Side-chain edits in a nanobody against an antibiotic biosynthesis monooxygenase family protein

The site on this antibiotic biosynthesis monooxygenase family protein from Caulobacteraceae posed a mixed chemical problem. Its helices, loops and strands placed nonpolar side chains beside charged and polar groups, and a binder had to cover the former without leaving the latter buried and unpaired. All structures and binding outcomes described here were computed, and none was measured experimentally.

Target sequence: MTTPVLEIAEFRTTGETSDFVAAAEAITPWLAAQPGFRARRLAQIEEGAWIDCVEWDDMESAKSAADRIMETDTAASFMARIDFSSLTMRHARIVISR

Starting nanobody (VHH) sequence: QVQLQESGGGLVQPGGSLRLSCAASGFIGSTDIMSWVRQAPGEGREWVSRIIVGVGLTYYADSVKGRFTIARDNVKNTLYLLMDSLKSDDTAVYYCARTDIWNYNEEDAEYWGQGTQVTVSS

In silico complex, binder last:
Amino acid sequence: MTTPVLEIAEFRTTGETSDFVAAAEAITPWLAAQPGFRARRLAQIEEGAWIDCVEWDDMESAKSAADRIMETDTAASFMARIDFSSLTMRHARIVISR
Amino acid sequence: QVQLQESGGGLVQPGGSLRLSCAASGFIGSTDIMSWVRQAPGEGREWVSRIIVGVGLTYYADSVKGRFTIARDNVKNTLYLLMDSLKSDDTAVYYCARTDIWNYNEEDAEYWGQGTQVTVSS
Repeated sequence: MTTPVLEIAEFRTTGETSDFVAAAEAITPWLAAQPGFRARRLAQIEEGAWIDCVEWDDMESAKSAADRIMETDTAASFMARIDFSSLTMRHARIVISR
Repeated sequence: QVQLQESGGGLVQPGGSLRLSCAASGFIGSTDIMSWVRQAPGEGREWVSRIIVGVGLTYYADSVKGRFTIARDNVKNTLYLLMDSLKSDDTAVYYCARTDIWNYNEEDAEYWGQGTQVTVSS
């Protein structure tokens, strides 16, 4: 039995919004192929501020994907646009899903 | 458990150069972020440079861009900060820090070293 997990990153970006969105979209095919991937929602709070939320089957799936993504060119392009001073990252077990 | 030990600080004149080292014991993985952070007398901590271990991306504070270079030696498990064109404003205690992107918050570096003093004075 698995407990679904919500991976939540909140951050600001540098550079053009369209370039960031393109880099973020480029990750989706890779994510969709990962064991345990359920869904991703990238949302804008305001100009230059974002929430990237990914749902996984369980904590193990999320951790394994994190290790693998760190060695991809698409992750490098995406991460290069993030102001890491603004980043928070959390993982939470989903208790209610409707 | 990771332990970090900085070295290489000292007294230099403006325009001079130094190389700081941070020897890490313990495992450093692809999701780790290694950083140099400095604290001048009477000031808060200021991040200087970061490297994301897996992808190898490097980041610099605006105040040091073009003058400082972060580098990592995987074999020696050692982080470096190459500092050129030093200014009096660079005088500070420099710390090596390690955190994991998994539960990332800039203020919550999981491991810190003891610090090494850099003094830029004529």

Residues were numbered sequentially along each chain, without an antibody numbering scheme. Every edit was made in the binder's complementarity-determining regions (CDRs), and each variant was compared with the baseline, the best design up to that point.

Threonine in place of Val55, with tyrosine in place of Trp102, greatly weakened predicted binding. Val55 in CDR2 had touched target Met70 and shared a backbone hydrogen bond with it, while Trp102 in CDR3 had rested against target Ala62, Lys63, Ala66 and His91. The variant could not be placed reliably on the target, and neither edit could be singled out.

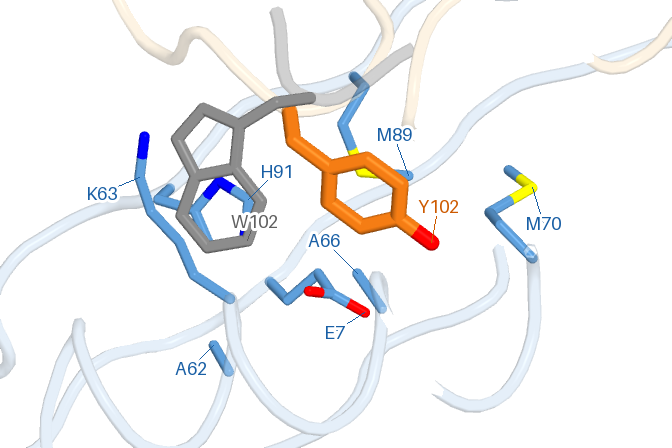
Tyrosine in place of Trp102 near target Ala62, Lys63, Ala66 and His91, with the old side chain gray, the new one orange and target residues blue. The close-ups each come from a single predicted structure, whose polar contacts are dashed; the discussion ignores those that don't recur across predictions.

Following the introduction of tyrosine in place of Trp102 and leucine in place of Tyr104, the complex showed severely impaired predicted binding. Tyr104 in CDR3 had contacted target Phe84 and Leu87 and hydrogen-bonded to the backbones of Phe84 and Met89. No dependable binding geometry emerged, suggesting that this baseline relied on one or both aromatic residues.

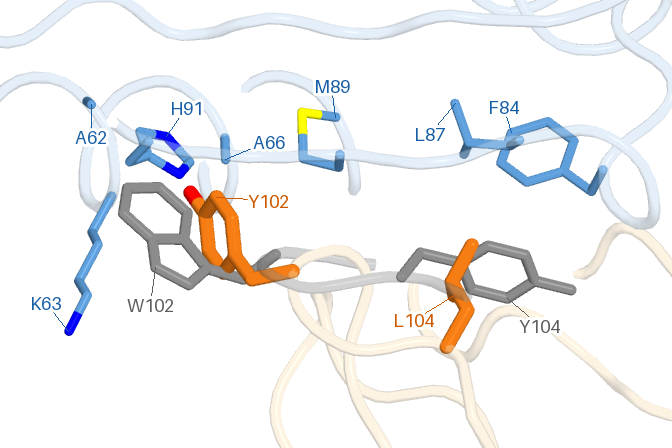
Tyrosine in place of Trp102 and leucine in place of Tyr104, near target Phe84, Leu87 and His91.

The sequence containing phenylalanine in place of Trp102 and leucine in place of Tyr104 was predicted to bind far more loosely. Its position on the target was again uncertain, so omitting the hydroxyl at 102 did not rescue the pair. The starting design remained the baseline.

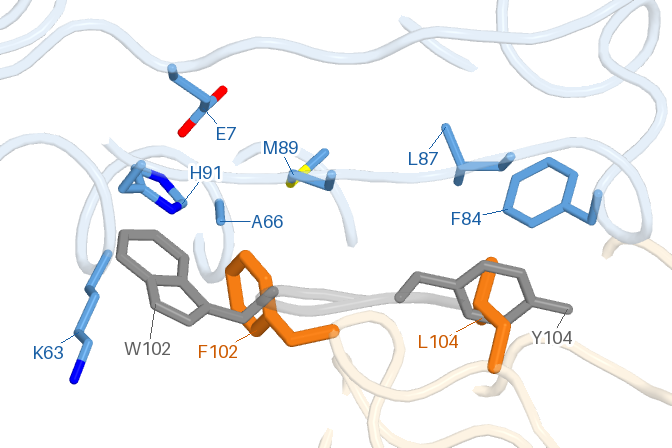
Phenylalanine in place of Trp102 and leucine in place of Tyr104, near target Ala66, Phe84 and His91.

Introduced into CDR2, phenylalanine in place of Tyr59 was an improvement for predicted binding. The ring kept its contact with target Phe84, gave up a hydrogen bond to the Met79 backbone and reached Ala80, although binder Ile101 lost target Leu87. Nonpolar packing apparently suited this helical patch better than the hydroxyl did. The edit was carried forward.

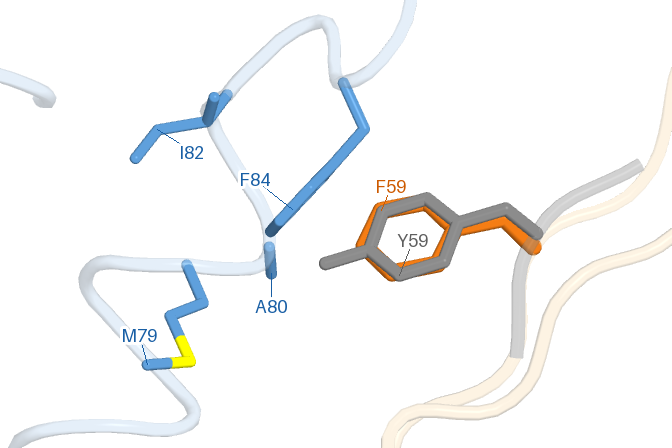
Phenylalanine in place of Tyr59, near target Met79, Ala80 and Phe84.

With tryptophan in place of Arg50 and aspartate in place of Trp102, the predicted affinity fell sharply. Arg50 in CDR2 had lain against target Phe84, and no reliable complex was obtained for the variant. Crowding at 50 or a carboxylate on the largely nonpolar surface facing 102 could each have contributed.

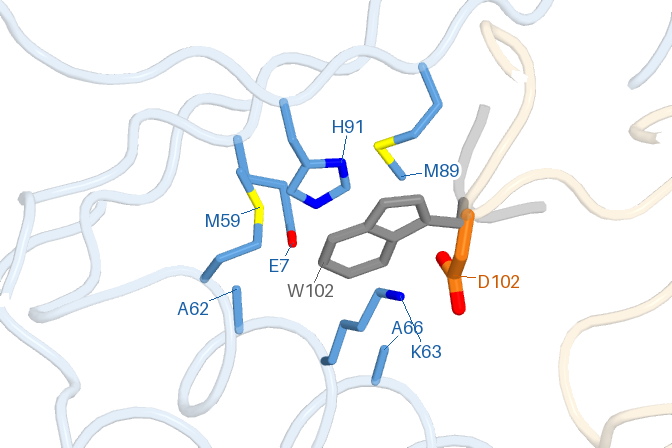
Aspartate in place of Trp102, overlaid on the earlier design's pose, near target Met59, Ala66 and His91.

Leucine in place of Val55, with arginine in place of Glu106, improved predicted binding. Leu55 preserved the interactions with target Met70 and extended to Met79. In CDR3, Glu106 had contacted only target Ser85, whereas Arg106 added Ser86, Thr88 and a backbone hydrogen bond with Leu87. Either longer side chain may have helped by covering more surface, and both entered the baseline.

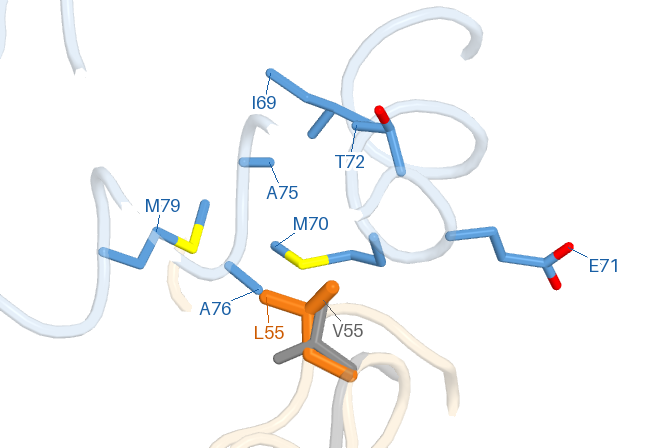
Leucine in place of Val55, near target Met70, Ala75 and Met79.

Following the introduction of tyrosine in place of Trp102 and leucine in place of Tyr104 into this baseline, the complex showed impaired predicted binding. Tyr102 hydrogen-bonded to target Glu7, His91 and the backbones of Ala62 and Lys63, but Leu104 lacked the former hydrogen bonds and the contact with target Phe84. The penalty was milder than before, perhaps because the retained edits supported the interface.

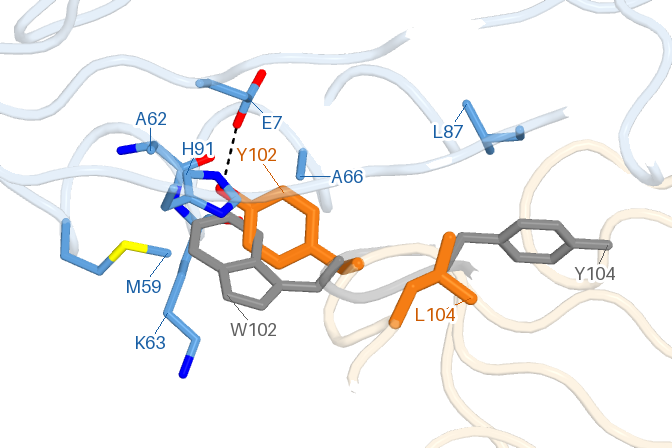
Tyrosine in place of Trp102 and leucine in place of Tyr104, near target Glu7, Leu87 and His91.

The sequence containing leucine in place of Thr31 and tryptophan in place of Arg50 was predicted to bind much more loosely. Leu31 in CDR1 touched target Ala66 and Met70, as threonine had. Trp50 touched target Ser85 but lost arginine's hydrogen bond to it and the contact with Phe84. Binder Leu55 and Arg106 also lost their backbone hydrogen bonds, suggesting that added bulk had shifted the interface.

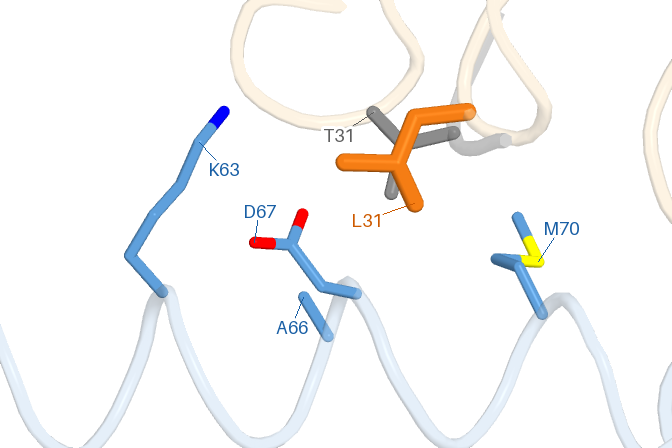
Leucine in place of Thr31, near target Ala66, Asp67 and Met70.

Introduced together, phenylalanine in place of Trp102 and glycine in place of Glu107 were a roughly neutral change for predicted binding. Phe102 covered the same target residues as tryptophan, and its backbone hydrogen-bonded to target His91. Position 107 in CDR3 only grazed the target in either form. A smaller nonpolar ring seemed adequate in this pairing, but the baseline was unchanged.

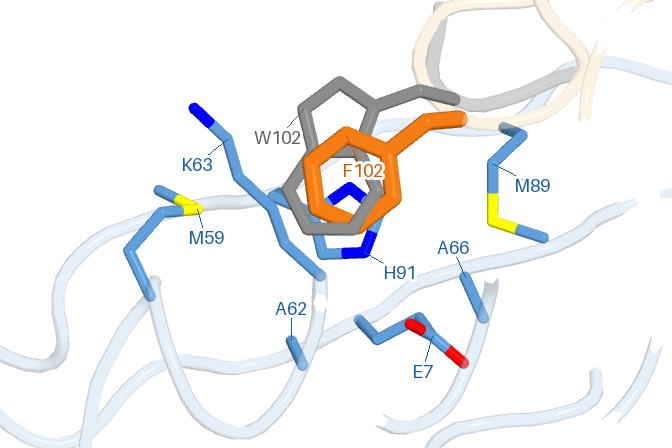
Phenylalanine in place of Trp102, near target Met59, Ala62, Ala66 and His91.

With arginine in place of Ser30 and aspartate in place of Glu107, the predicted affinity rose. Ser30 in CDR1 had scarcely reached the target, whereas Arg30 formed salt bridges with target Asp67 and Glu71 and lay against Met70. Asp107 hydrogen-bonded to target Ser85. These gains plausibly outweighed the hydrogen bonds lost by binder Leu55 and Tyr104, and both edits were kept.

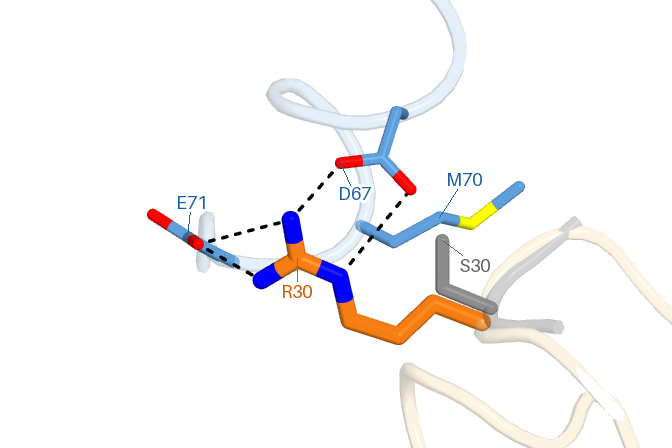
Arginine in place of Ser30, near target Asp67, Met70 and Glu71.

Serine in place of Arg50, with asparagine in place of Arg106, greatly weakened predicted binding. Ser50 still touched target Phe84, but neither it nor binder Asp107 hydrogen-bonded to target Ser85. Asn106 bonded to the backbone of that serine while giving up target Ser86, Leu87 and Thr88. The shorter side chains probably could not span this polar stretch.

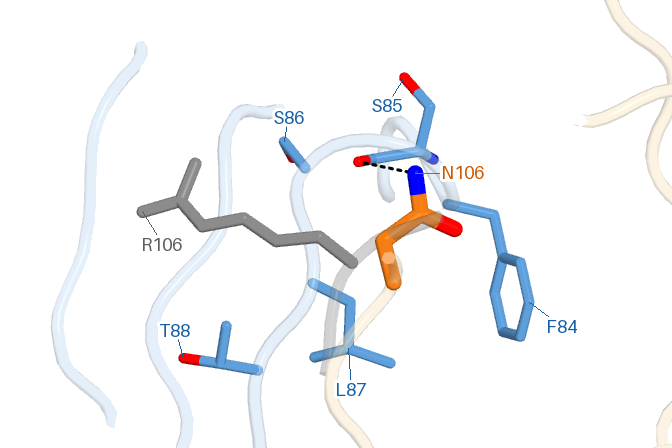
Asparagine in place of Arg106, near target Ser85, Ser86, Leu87 and Thr88.

Following the introduction of phenylalanine in place of both Leu57 and Tyr104, the complex showed severely impaired predicted binding. Leu57 in CDR2 had fitted against target Ala76, Met79 and Ala80, and Tyr104 against target Phe84 and Leu87. Without a trustworthy structure, possible crowding at 57 could not be distinguished from loss of the hydroxyl at 104.

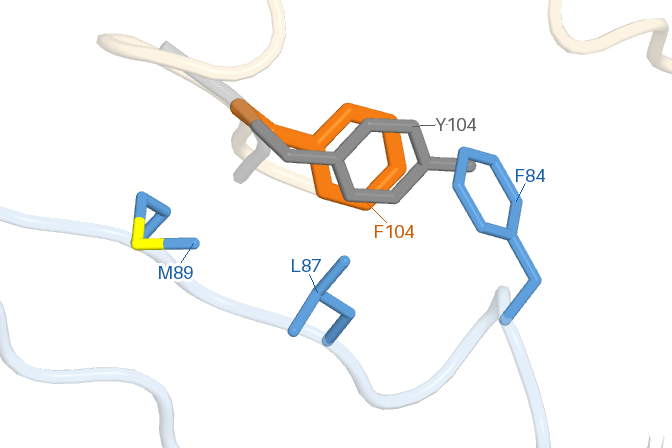
Phenylalanine in place of Tyr104, near target Phe84, Leu87 and Met89.

The sequence containing phenylalanine in place of Asn103 and isoleucine in place of Asp107 was predicted to bind far more loosely. Position 103 in CDR3 only brushed target Met89 before and after, while Ile107 lost the hydrogen bond to target Ser85 and made no lasting contact. Neither hydrophobic group found a surface to cover, though the contacts did not fully explain so large a loss.

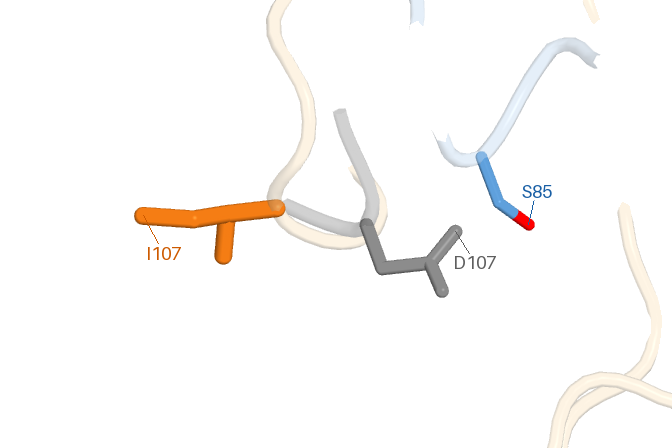
Isoleucine in place of Asp107, near target Ser85.

Introduced alone, tryptophan in place of Ile52 was a major setback for predicted binding. Ile52 in CDR2 had sat among target Met70, Met79 and Phe84. The variant had no well-defined placement, and the indole was probably too large for that space.

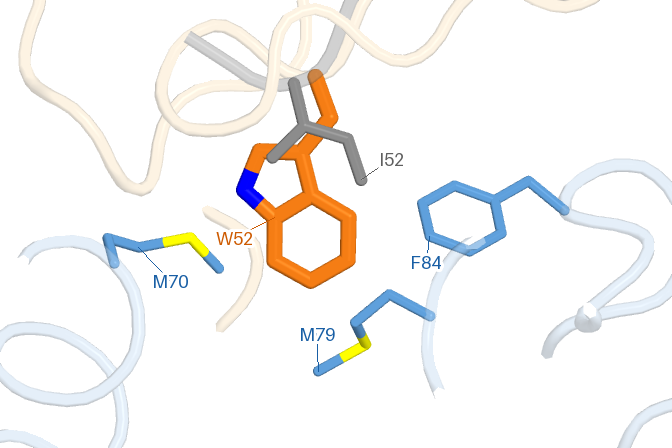
Tryptophan in place of Ile52, near target Met70, Met79 and Phe84.

With leucine in place of Ile33, the predicted affinity fell. Both isomers touched target Phe84 from CDR1, but among other shifts, binder Ile101 moved from target Met70 and Met79 to Phe84. The altered branching may have disturbed neighboring packing.

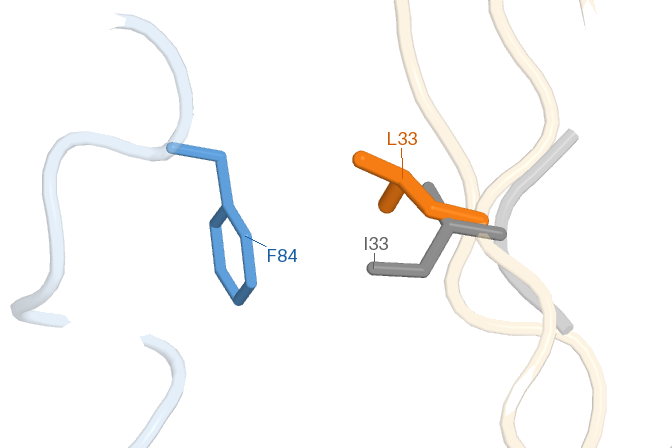
Leucine in place of Ile33, near target Phe84.

Tyrosine in place of Trp102, on its own, weakened predicted binding. Tyr102 kept most of the packing and hydrogen-bonded to the backbones of target Ala62 and Lys63, while binder Ile101 lost target Met79. Since phenylalanine had been tolerated alongside Gly107, burying a hydroxyl seemed a likelier cost than shrinking the ring.

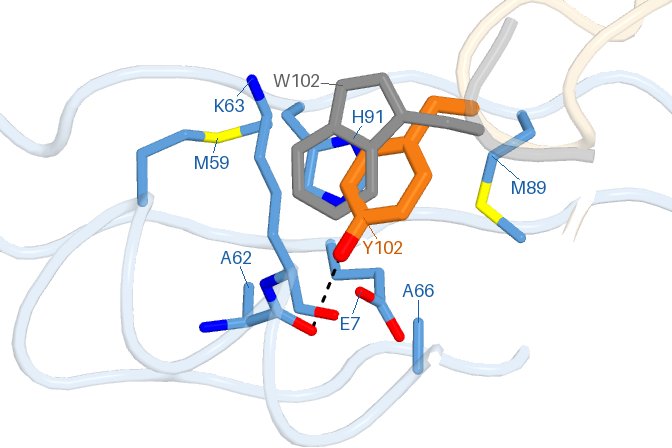
Tyrosine in place of Trp102, near target Met59, Ala62, Lys63 and His91.

The best design overall carried Arg30, Leu55, Phe59, Arg106 and Asp107. Its interface was modelled with confidence, and it was predicted to bind far better than the starting nanobody.

Final sequence: QVQLQESGGGLVQPGGSLRLSCAASGFIGRTDIMSWVRQAPGEGREWVSRIIVGLGLTFYADSVKGRFTIARDNVKNTLYLLMDSLKSDDTAVYYCARTDIWNYNRDDAEYWGQGTQVTVSS

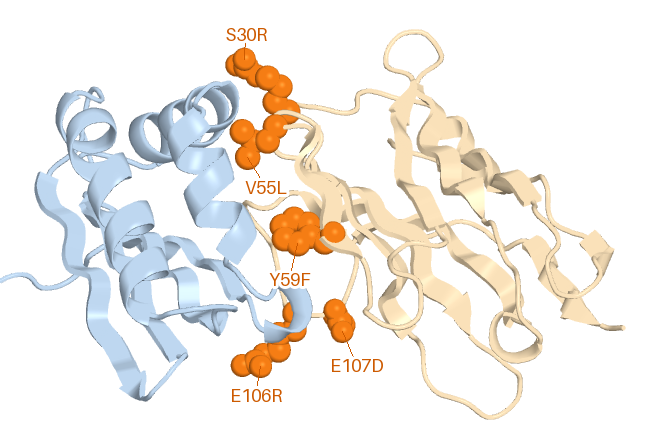
The whole final complex, with the target pale blue, the binder pale orange and side chains that differ from the start as orange spheres.

The predictions favored a closely fitted nonpolar center over target Met70, Met79, Ala80 and Phe84, supplied by binder Ile33, Ile52, Leu55, Leu57, Phe59 and Ile101. They also favored tryptophan, or possibly phenylalanine, at binder position 102, and retention of Tyr104, although that residue was never edited alone. At the polar rim, paired edits pointed to Arg30 facing target Asp67 and Glu71, and to Arg50, Arg106 and Asp107 along target Ser85 to Thr88. The predictions disfavored tryptophan at binder position 52, leucine at 33 and tyrosine at 102, as well as combinations that replaced Arg50 or put hydrophobic side chains at 103 and 107.